The target was a thioredoxin-like fold domain-containing protein from Agaricomycetes, with this sequence: MTCSSTSQPELTIFHNPSSPPSKTALKLLQDAVSRPYPPTSPKHEPLHFDLQVVEGPPTQDQLRSILSYVAPEGRTAAGSVFLSAHPAAEPEKPADVEAIPKLASQHPSALKWPIVVDWAGGRASVGNVDGVKAMLEELRKVRDGEVPPPEEYKPKGWFS

The starting design was a minibinder of 88 residues: SLNRMIRIAERIYSPLNNQLEGIKDAIERLRRQARRASGQQRRRAIRRIRRLMRQYRRVRRPFLRINRFLKRLFNLRWRLQQAGQQPQ

Backbone model:
């Protein structure tokens, strides 16, 4: 490992350019890494994270991970988490994730856009701009030392 | 054929749905601004919300018609697939 410490957080946005909330979320994330955050405090630095933009739905395996983050009890059907009220979703609303990527590719409006994931922190926001703002606020708290980084950011044997 | 009708209906549905989502997003943003504002800024935000609500109602009507039509088409396709028939 060329870096001896925990890597910078990586956030992924699964983005639909035709979705207004997806465009809003992308702008929030891009501004957060390039401009002072919060934007009302021009004295502050941008947030520090890597942003990956994927124009398309998550893969099946990614959906399983995201489901585990947002519904850890395992009692929530995948379709109710990820699918919108689009007519294509209702008769084929699956209990599991397998059918979702194909459905979203055929009928993009059937997925709740955007999906934003903090893989290292095990957090996600599905179809919710307010959830993205909450994720950014958590990253700010870590930047400013108000909360410790997630356990995955600390290497074993940290000098404490 | 059923699949062709679905494709045509989807081309009408998608722009209307995106327009409604955009109007809802704009209204919610303006409501937050109005809660924090006073005086002329609050009054301007409220007037803009009212204009957007009128636009929303105008778009919502054709959207509901196409949404109901598209729902019937998908329900029919589902029933045909359960019976072992394939739409054309």
């Amino acid at each position: 490992m060329t870096c001896s410490s925990t890597s910078q957080p990586e956030l992924t946005i699964f983005h639909n350019p035709s979705s207004p909330p997806s465009k809003t979320a992308l702008k929030l994330l891009q501004d957060a890494v390039s401009r002072p955050y919060p934007p009302t405090s021009p004295k502050h630095e941008p947030l520090h994270f890597d942003l990956q933009v994927v124009e398309g739905p998550p893969t099946q395996d990614q959906l399983r991970s995201i489901l585990s983050y947002v519904a850890p009890e395992g009692r929530t059907a995948a379709g109710s988490v990820f699918l919108s009220a689009h007519p294509a979703a209702e008769p084929e609303k699956p209990a599991d994730v397998e059918a979702i990527p194909k459905l979203a590719s055929q009928h993009p409006s059937a997925l709740k856009w955007p999906i934003v994931v903090d893989w290292a922190g095990g957090r996600a926001s599905v179809g919710n701009v307010d959830g993205v703002k909450a994720m950014l606020e958590e990253l700010r708290k870590v930047r400013d030392g108000e909360v410790p980084p997630p356990e995955e950011y600390k290497p074993k044997g940290w000098f404490s | 054929s059923l699949n062709r009708m679905i494709r045509i209906a989807e081309r009408i549905y998608s722009p209307l749905n995106n327009q409604l989502e955009g109007i809802k997003d704009a209204i919610e943003r303006l409501r937050r601004q109005a809660r924090r504002a006073s005086g002329q800024q609050r009054r301007r935000a409220i007037r803009r919300i009212r204009r957007l609500m009128r636009q929303y109602r105008r778009v919502r009507r054709p959207f509901l018609r196409i949404n109901r039509f598209l729902k019937r088409l998908f329900n029919l396709r589902w029933r045909l697939q359960q019976a072992g028939q394939q739409p054309q």

The site on the target had two main parts. One ran from Ser18 through Pro20 and Pro21 to Thr24, where a loop led into a helix. The other comprised the stretch from Ala85 to Glu92, together with His107 and its neighbours. All structures and binding outcomes described here were predicted by computer, and none was measured.

The starting binder met this surface with two helices. On helix 1, Glu10 hydrogen-bonded to target His86 and His107, and Tyr13 lay against target His86 and Pro87. Further along, binder Glu21 rested on target Pro20, binder Asp25 hydrogen-bonded to target Thr24, and binder Arg32 sat by target Asp130 and Lys133. On helix 2, Leu70, Lys71 and Phe74 gathered around target Pro87, while Trp78 covered target Pro91 and Glu92.

## Trial 1: Glu10Arg

For Glu10Arg, the model expected binding to fall far below that of the starting design. The binder's glutamate had hydrogen-bonded to target His86 and His107, and with arginine there the complex could not be placed reliably. Arginine is longer, positively charged and unable to accept hydrogen bonds as a carboxylate does, so it probably made a poor partner for the histidines. The starting sequence remained the working design.

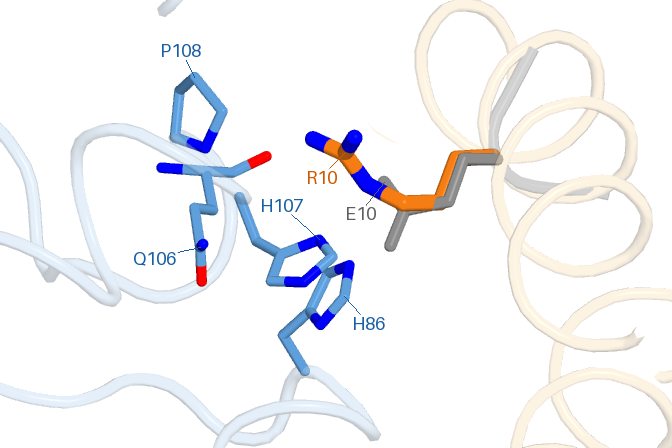
Glu10Arg is laid onto the earlier design's pose, with the old side chain in gray, the new one in orange, and target His86, Gln106, His107 and Pro108 in blue. Throughout, dashed lines are the polar contacts of just the one model drawn; a bond that most other predictions lack is treated as absent in the text.

## Trial 2: Tyr13Lys

Modelled in complex with the target, the Tyr13Lys variant seemed a much weaker binder and was set aside. The tyrosine on helix 1 had rested against target His86 and Pro87, whereas the lysine variant gave no dependable binding arrangement. A flexible chain with a charged tip was probably a poor substitute for a flat ring against these cyclic side chains.

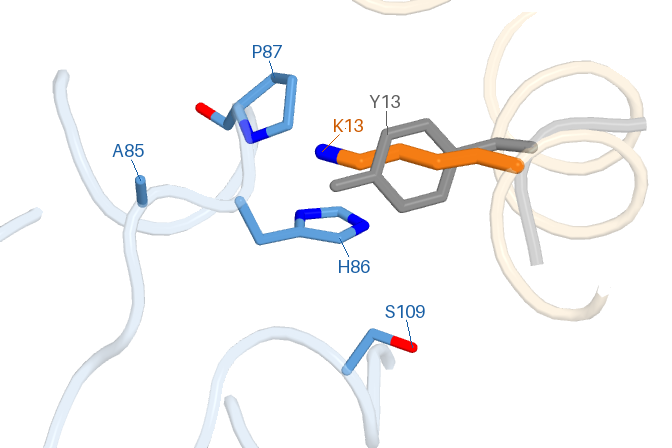
Tyr13Lys is superimposed on the earlier pose beside target Ala85, His86, Pro87 and Ser109.

## Trial 3: Arg32Gln

All told, the Arg32Gln variant was predicted to bind more strongly, and it became the working design. The arginine on helix 1 had formed a salt bridge with target Asp130, but it also lay near the positive charge of target Lys133. Neutral glutamine made no lasting contact with the target. Relief from repulsion may have outweighed the lost bridge, since salt bridges exposed to water often contribute little.

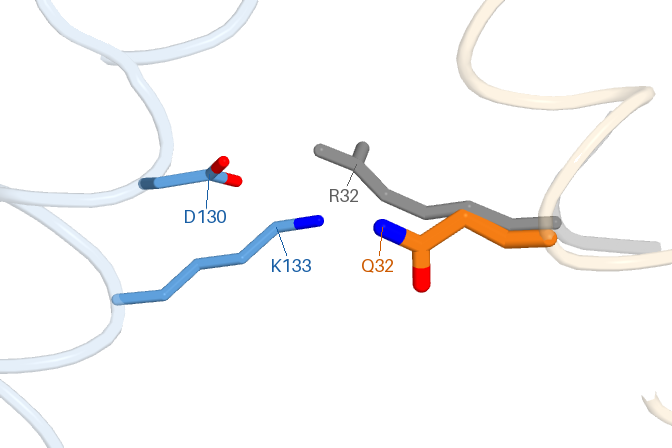
Arg32Gln is shown with target Asp130 and Lys133.

## Trial 4: Gly22Val

Predicted affinity for the Gly22Val variant went down sharply, so glycine was kept. Binder Gly22, on helix 1, had only grazed target Pro20, and with valine the model found no convincing fit. Glycine has just a hydrogen for a side chain, and branched valine may have needed more room than the proline left it.

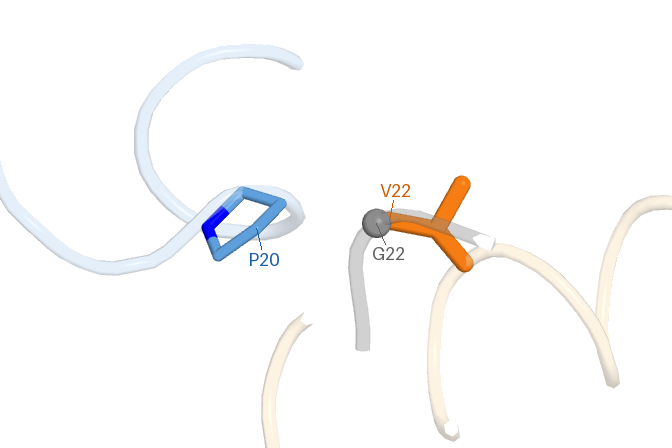
Gly22Val is shown beside target Pro20.

## Trial 5: Gly22Ala

Gly22Ala, at the same binder position, was computed to disfavor binding and was not adopted. Alanine settled against target Pro20, which glycine had merely brushed. More contact did not make a better design here, even though alanine usually stabilizes helices. Its methyl group may have kept helix 1 from approaching as closely.

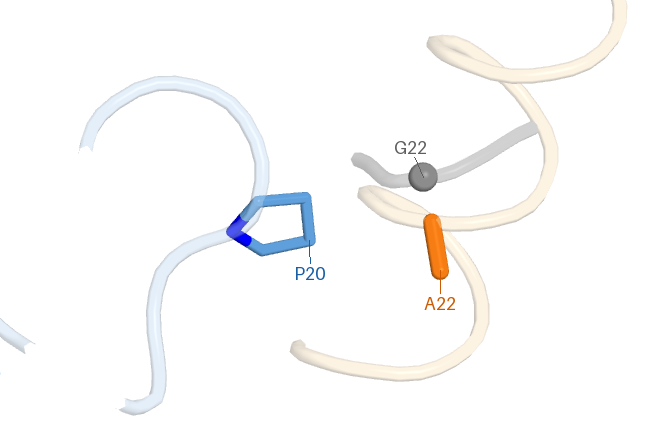
Gly22Ala is shown next to target Pro20.

## Trial 6: Phe74Tyr

The Phe74Tyr variant's predicted affinity sank far below that of the working design, which kept its phenylalanine. That ring, on helix 2, had nestled among target His86, Pro87, Ala88 and His107. The variant yielded no trustworthy complex to inspect. Tyrosine adds only a hydroxyl, so the likely difficulty was fitting an extra polar group into a snug space.

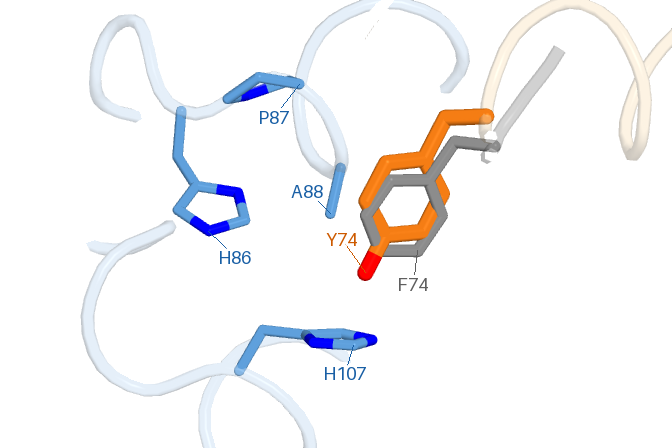
Phe74Tyr is shown among target His86, Pro87, Ala88 and His107.

## Trial 7: Lys71Ala

For Lys71Ala, the model expected a steep fall in binding, and the replacement was dropped. In the working design this helix 2 lysine leaned on target Pro87, although the salt bridge it made with target Glu90 in the starting complex was not evident. With alanine, the binder's placement became uncertain. Lysine's long hydrocarbon stem probably supplied packing that a methyl group could not, and its charge may also have helped.

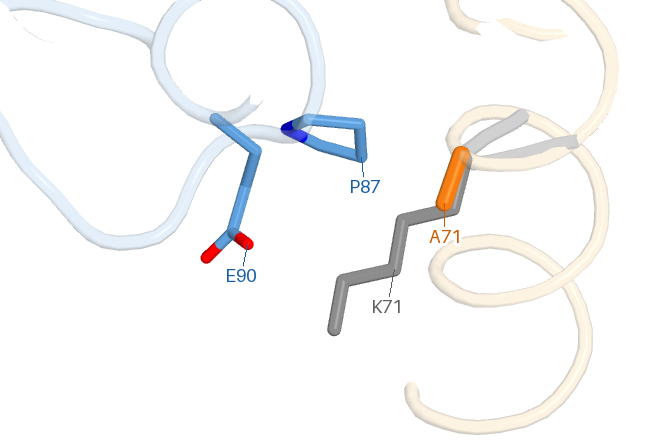
Lys71Ala is shown with target Pro87 and Glu90.

## Trial 8: Tyr13Glu

In the model, the Tyr13Glu variant appeared to be a far weaker binder, so tyrosine stayed. The ring that had lain against target His86 and Pro87 was gone, and no reliable complex emerged. Since both lysine and glutamate had fared badly, the sign of the charge was unlikely to be the issue. Losing the ring, or bringing any charge to this surface, was a likelier cause.

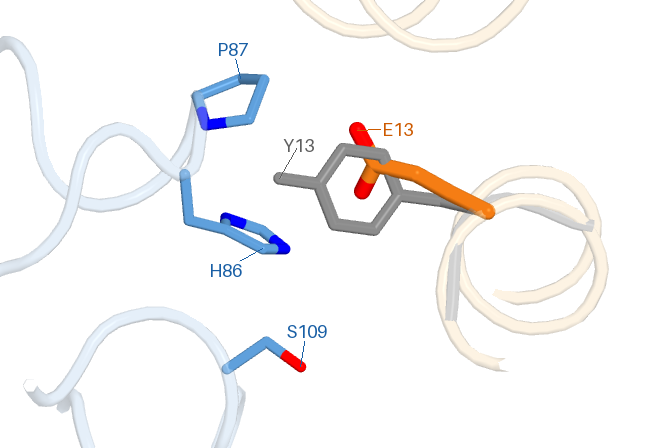
Tyr13Glu is overlaid on the earlier pose near target His86, Pro87 and Ser109.

## Trial 9: Tyr13His

Overall, the Tyr13His variant was predicted to bind about as well as the working design, which was left unchanged. Histidine made only glancing contact with target His86 and Pro87, where tyrosine had packed more fully. Close packing alone therefore did not explain the results at binder position 13. Together they suggested that a flat, largely uncharged ring was enough.

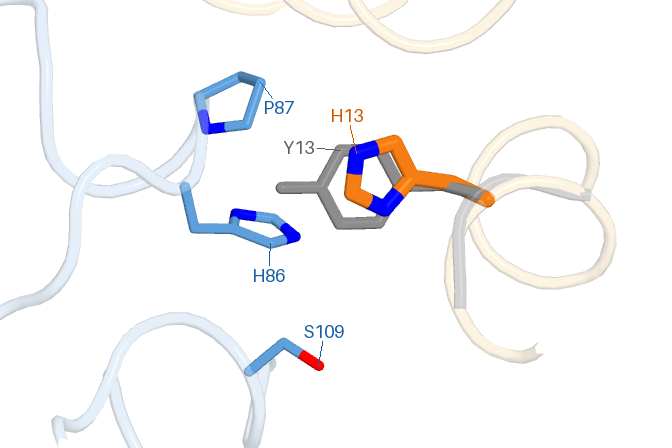
Tyr13His is shown with target His86, Pro87 and Ser109.

## Trial 10: Gly22Met

Predicted affinity for the Gly22Met variant dropped a long way, and glycine was again retained. The light touch of binder Gly22 on target Pro20 gave way to a complex the model could not settle. Methionine is flexible and unbranched, so valine's branching was probably not the whole problem. Limited space fitted all three replacements, with small alanine costing less than either larger residue.

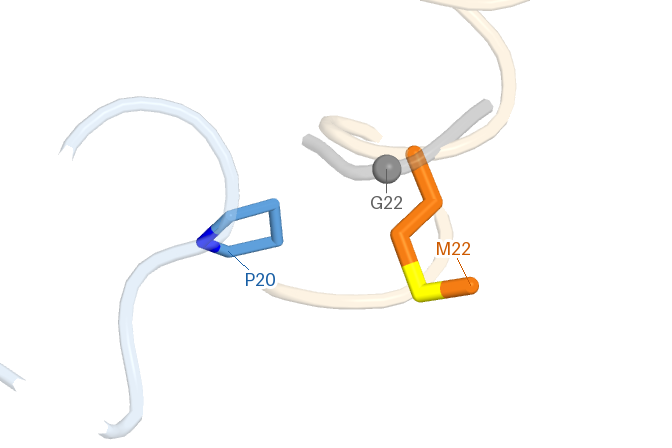
Gly22Met is shown alongside target Pro20.

## Trial 11: Asp25Glu

Asp25Glu, on helix 1 of the binder, was predicted to favor binding, and it joined Arg32Gln in the working design. Glutamate kept aspartate's hydrogen bond to target Thr24 and also lay against target Pro20 and Pro21. Because the charge was unchanged, the gain probably came from the extra methylene group, which offered reach and nonpolar surface for the proline rings.

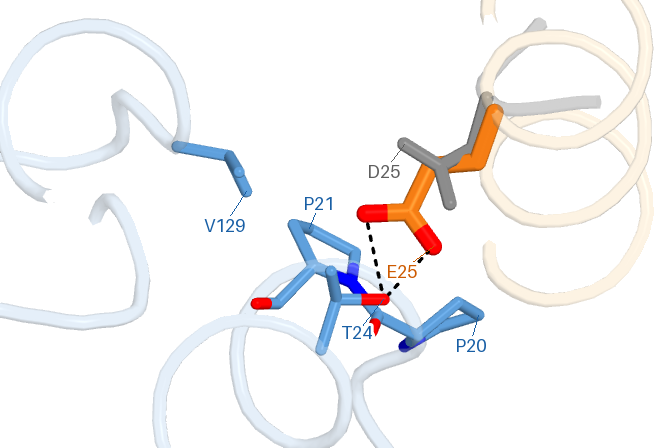
Asp25Glu is shown with target Pro20, Pro21, Thr24 and Val129.

## Trial 12: Glu10Asp

The Glu10Asp variant's computed affinity rose above that of the working design, and the replacement was carried forward. By this stage, binder Glu10 touched and hydrogen-bonded to target His86 but no longer bonded to His107. Aspartate hydrogen-bonded to His86 and His107 alike. Nearby, target Ser109 gained packing from binder Tyr13 and a hydrogen bond from binder Ser14. The shorter acid may have let this part of helix 1 sit closer while preserving the carboxylate that arginine had lacked.

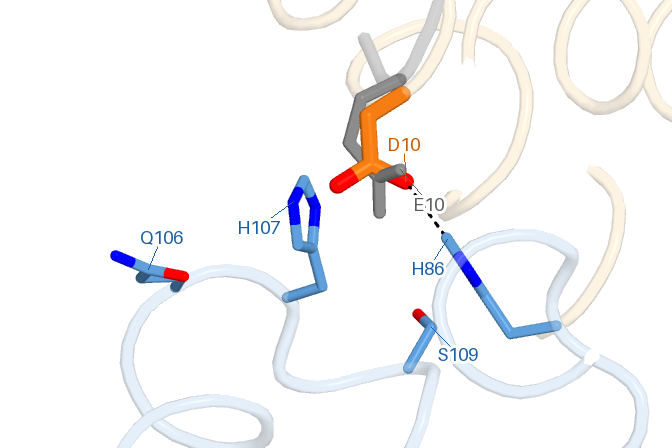
Glu10Asp is shown with target His86, Gln106, His107 and Ser109.

## Trial 13: Glu25Asp

For Glu25Asp, which restored the binder's original residue, the model expected binding to fall, so glutamate stayed. Aspartate still hydrogen-bonded to target Thr24 but lost the packing against target Pro20 and Pro21. This mirrored trial 11 and supported the inference that reaching the prolines mattered, whichever acid occupied binder position 10.

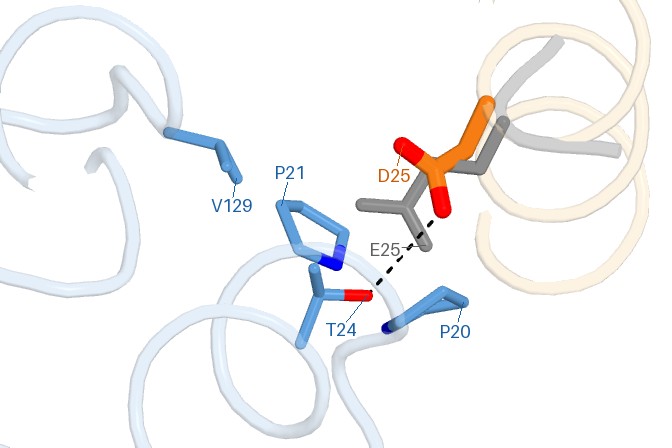
Glu25Asp is shown near target Pro20, Pro21, Thr24 and Val129.

## Trial 14: Phe74Tyr

Modelled again, now in the updated working design, Phe74Tyr gave a seemingly much weaker binder and was discarded. This time the contacts could be read. The binder's tyrosine stayed against target Pro87 and Ala88 and hydrogen-bonded to target His107, but it lost phenylalanine's packing with His86 and His107. The hydroxyl may have shifted the ring, and the new hydrogen bond apparently did not repay the cost.

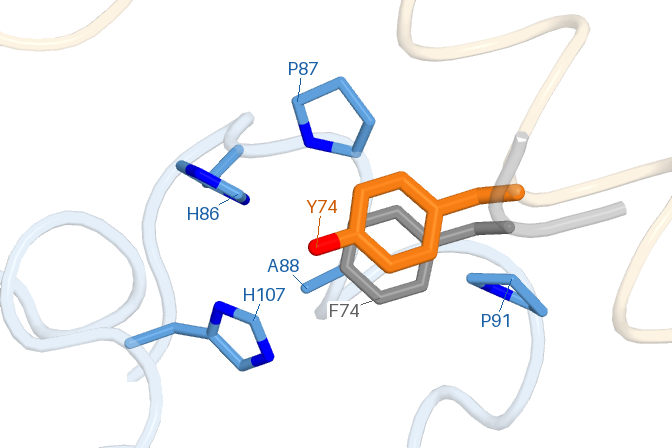
Phe74Tyr is shown with target His86, Pro87, Ala88, Pro91 and His107.

## Trial 15: Ser14Thr

On balance, the Ser14Thr variant was predicted to bind much as the working design did, and serine was kept. Either residue at this helix 1 position hydrogen-bonded to target Ser109. Both carry a hydroxyl, and threonine's additional methyl group seemed neither to help nor to obstruct.

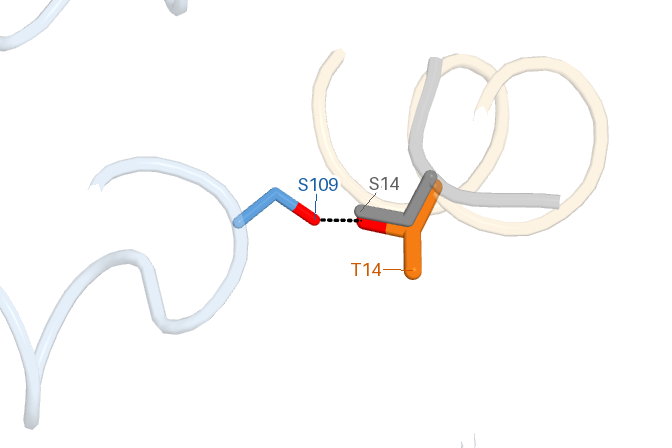
Ser14Thr is shown beside target Ser109.

## The resulting design

The best design carried Glu10Asp/Asp25Glu/Arg32Gln. It was predicted to bind far better than the starting design, and its interface was modelled with confidence.

Its sequence was: SLNRMIRIADRIYSPLNNQLEGIKEAIERLRQQARRASGQQRRRAIRRIRRLMRQYRRVRRPFLRINRFLKRLFNLRWRLQQAGQQPQ

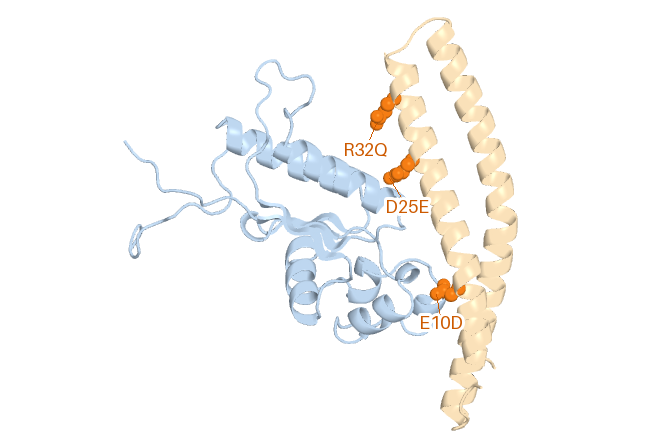
The whole final complex shows the target in pale blue and the binder in pale orange, with the Glu10Asp/Asp25Glu/Arg32Gln side chains as orange spheres.

## What the predictions favored

Around target His86, Pro87 and His107, the predictions favored an acid at binder position 10, preferably aspartate, and a largely uncharged ring at 13, either tyrosine or histidine. On helix 2 they preferred phenylalanine at 74 and the long side chain of lysine at 71. Serine and threonine at binder position 14 served about equally as partners for target Ser109.

Around target Pro20, Pro21 and Thr24, they favored glycine at binder position 22 and glutamate at 25. Near target Lys133, neutral glutamine at binder position 32 was preferred to arginine. Binder Asn18, Glu21, Leu70 and Trp78 also contacted the target in the final complex, but they were never varied, so their preferences remained unknown.

The choices to avoid in the binder, as far as the predictions went, were arginine at 10, a flexible charged side chain at 13, anything larger than glycine at 22, shortening at 25 or 71, and a hydroxyl on the ring at 74.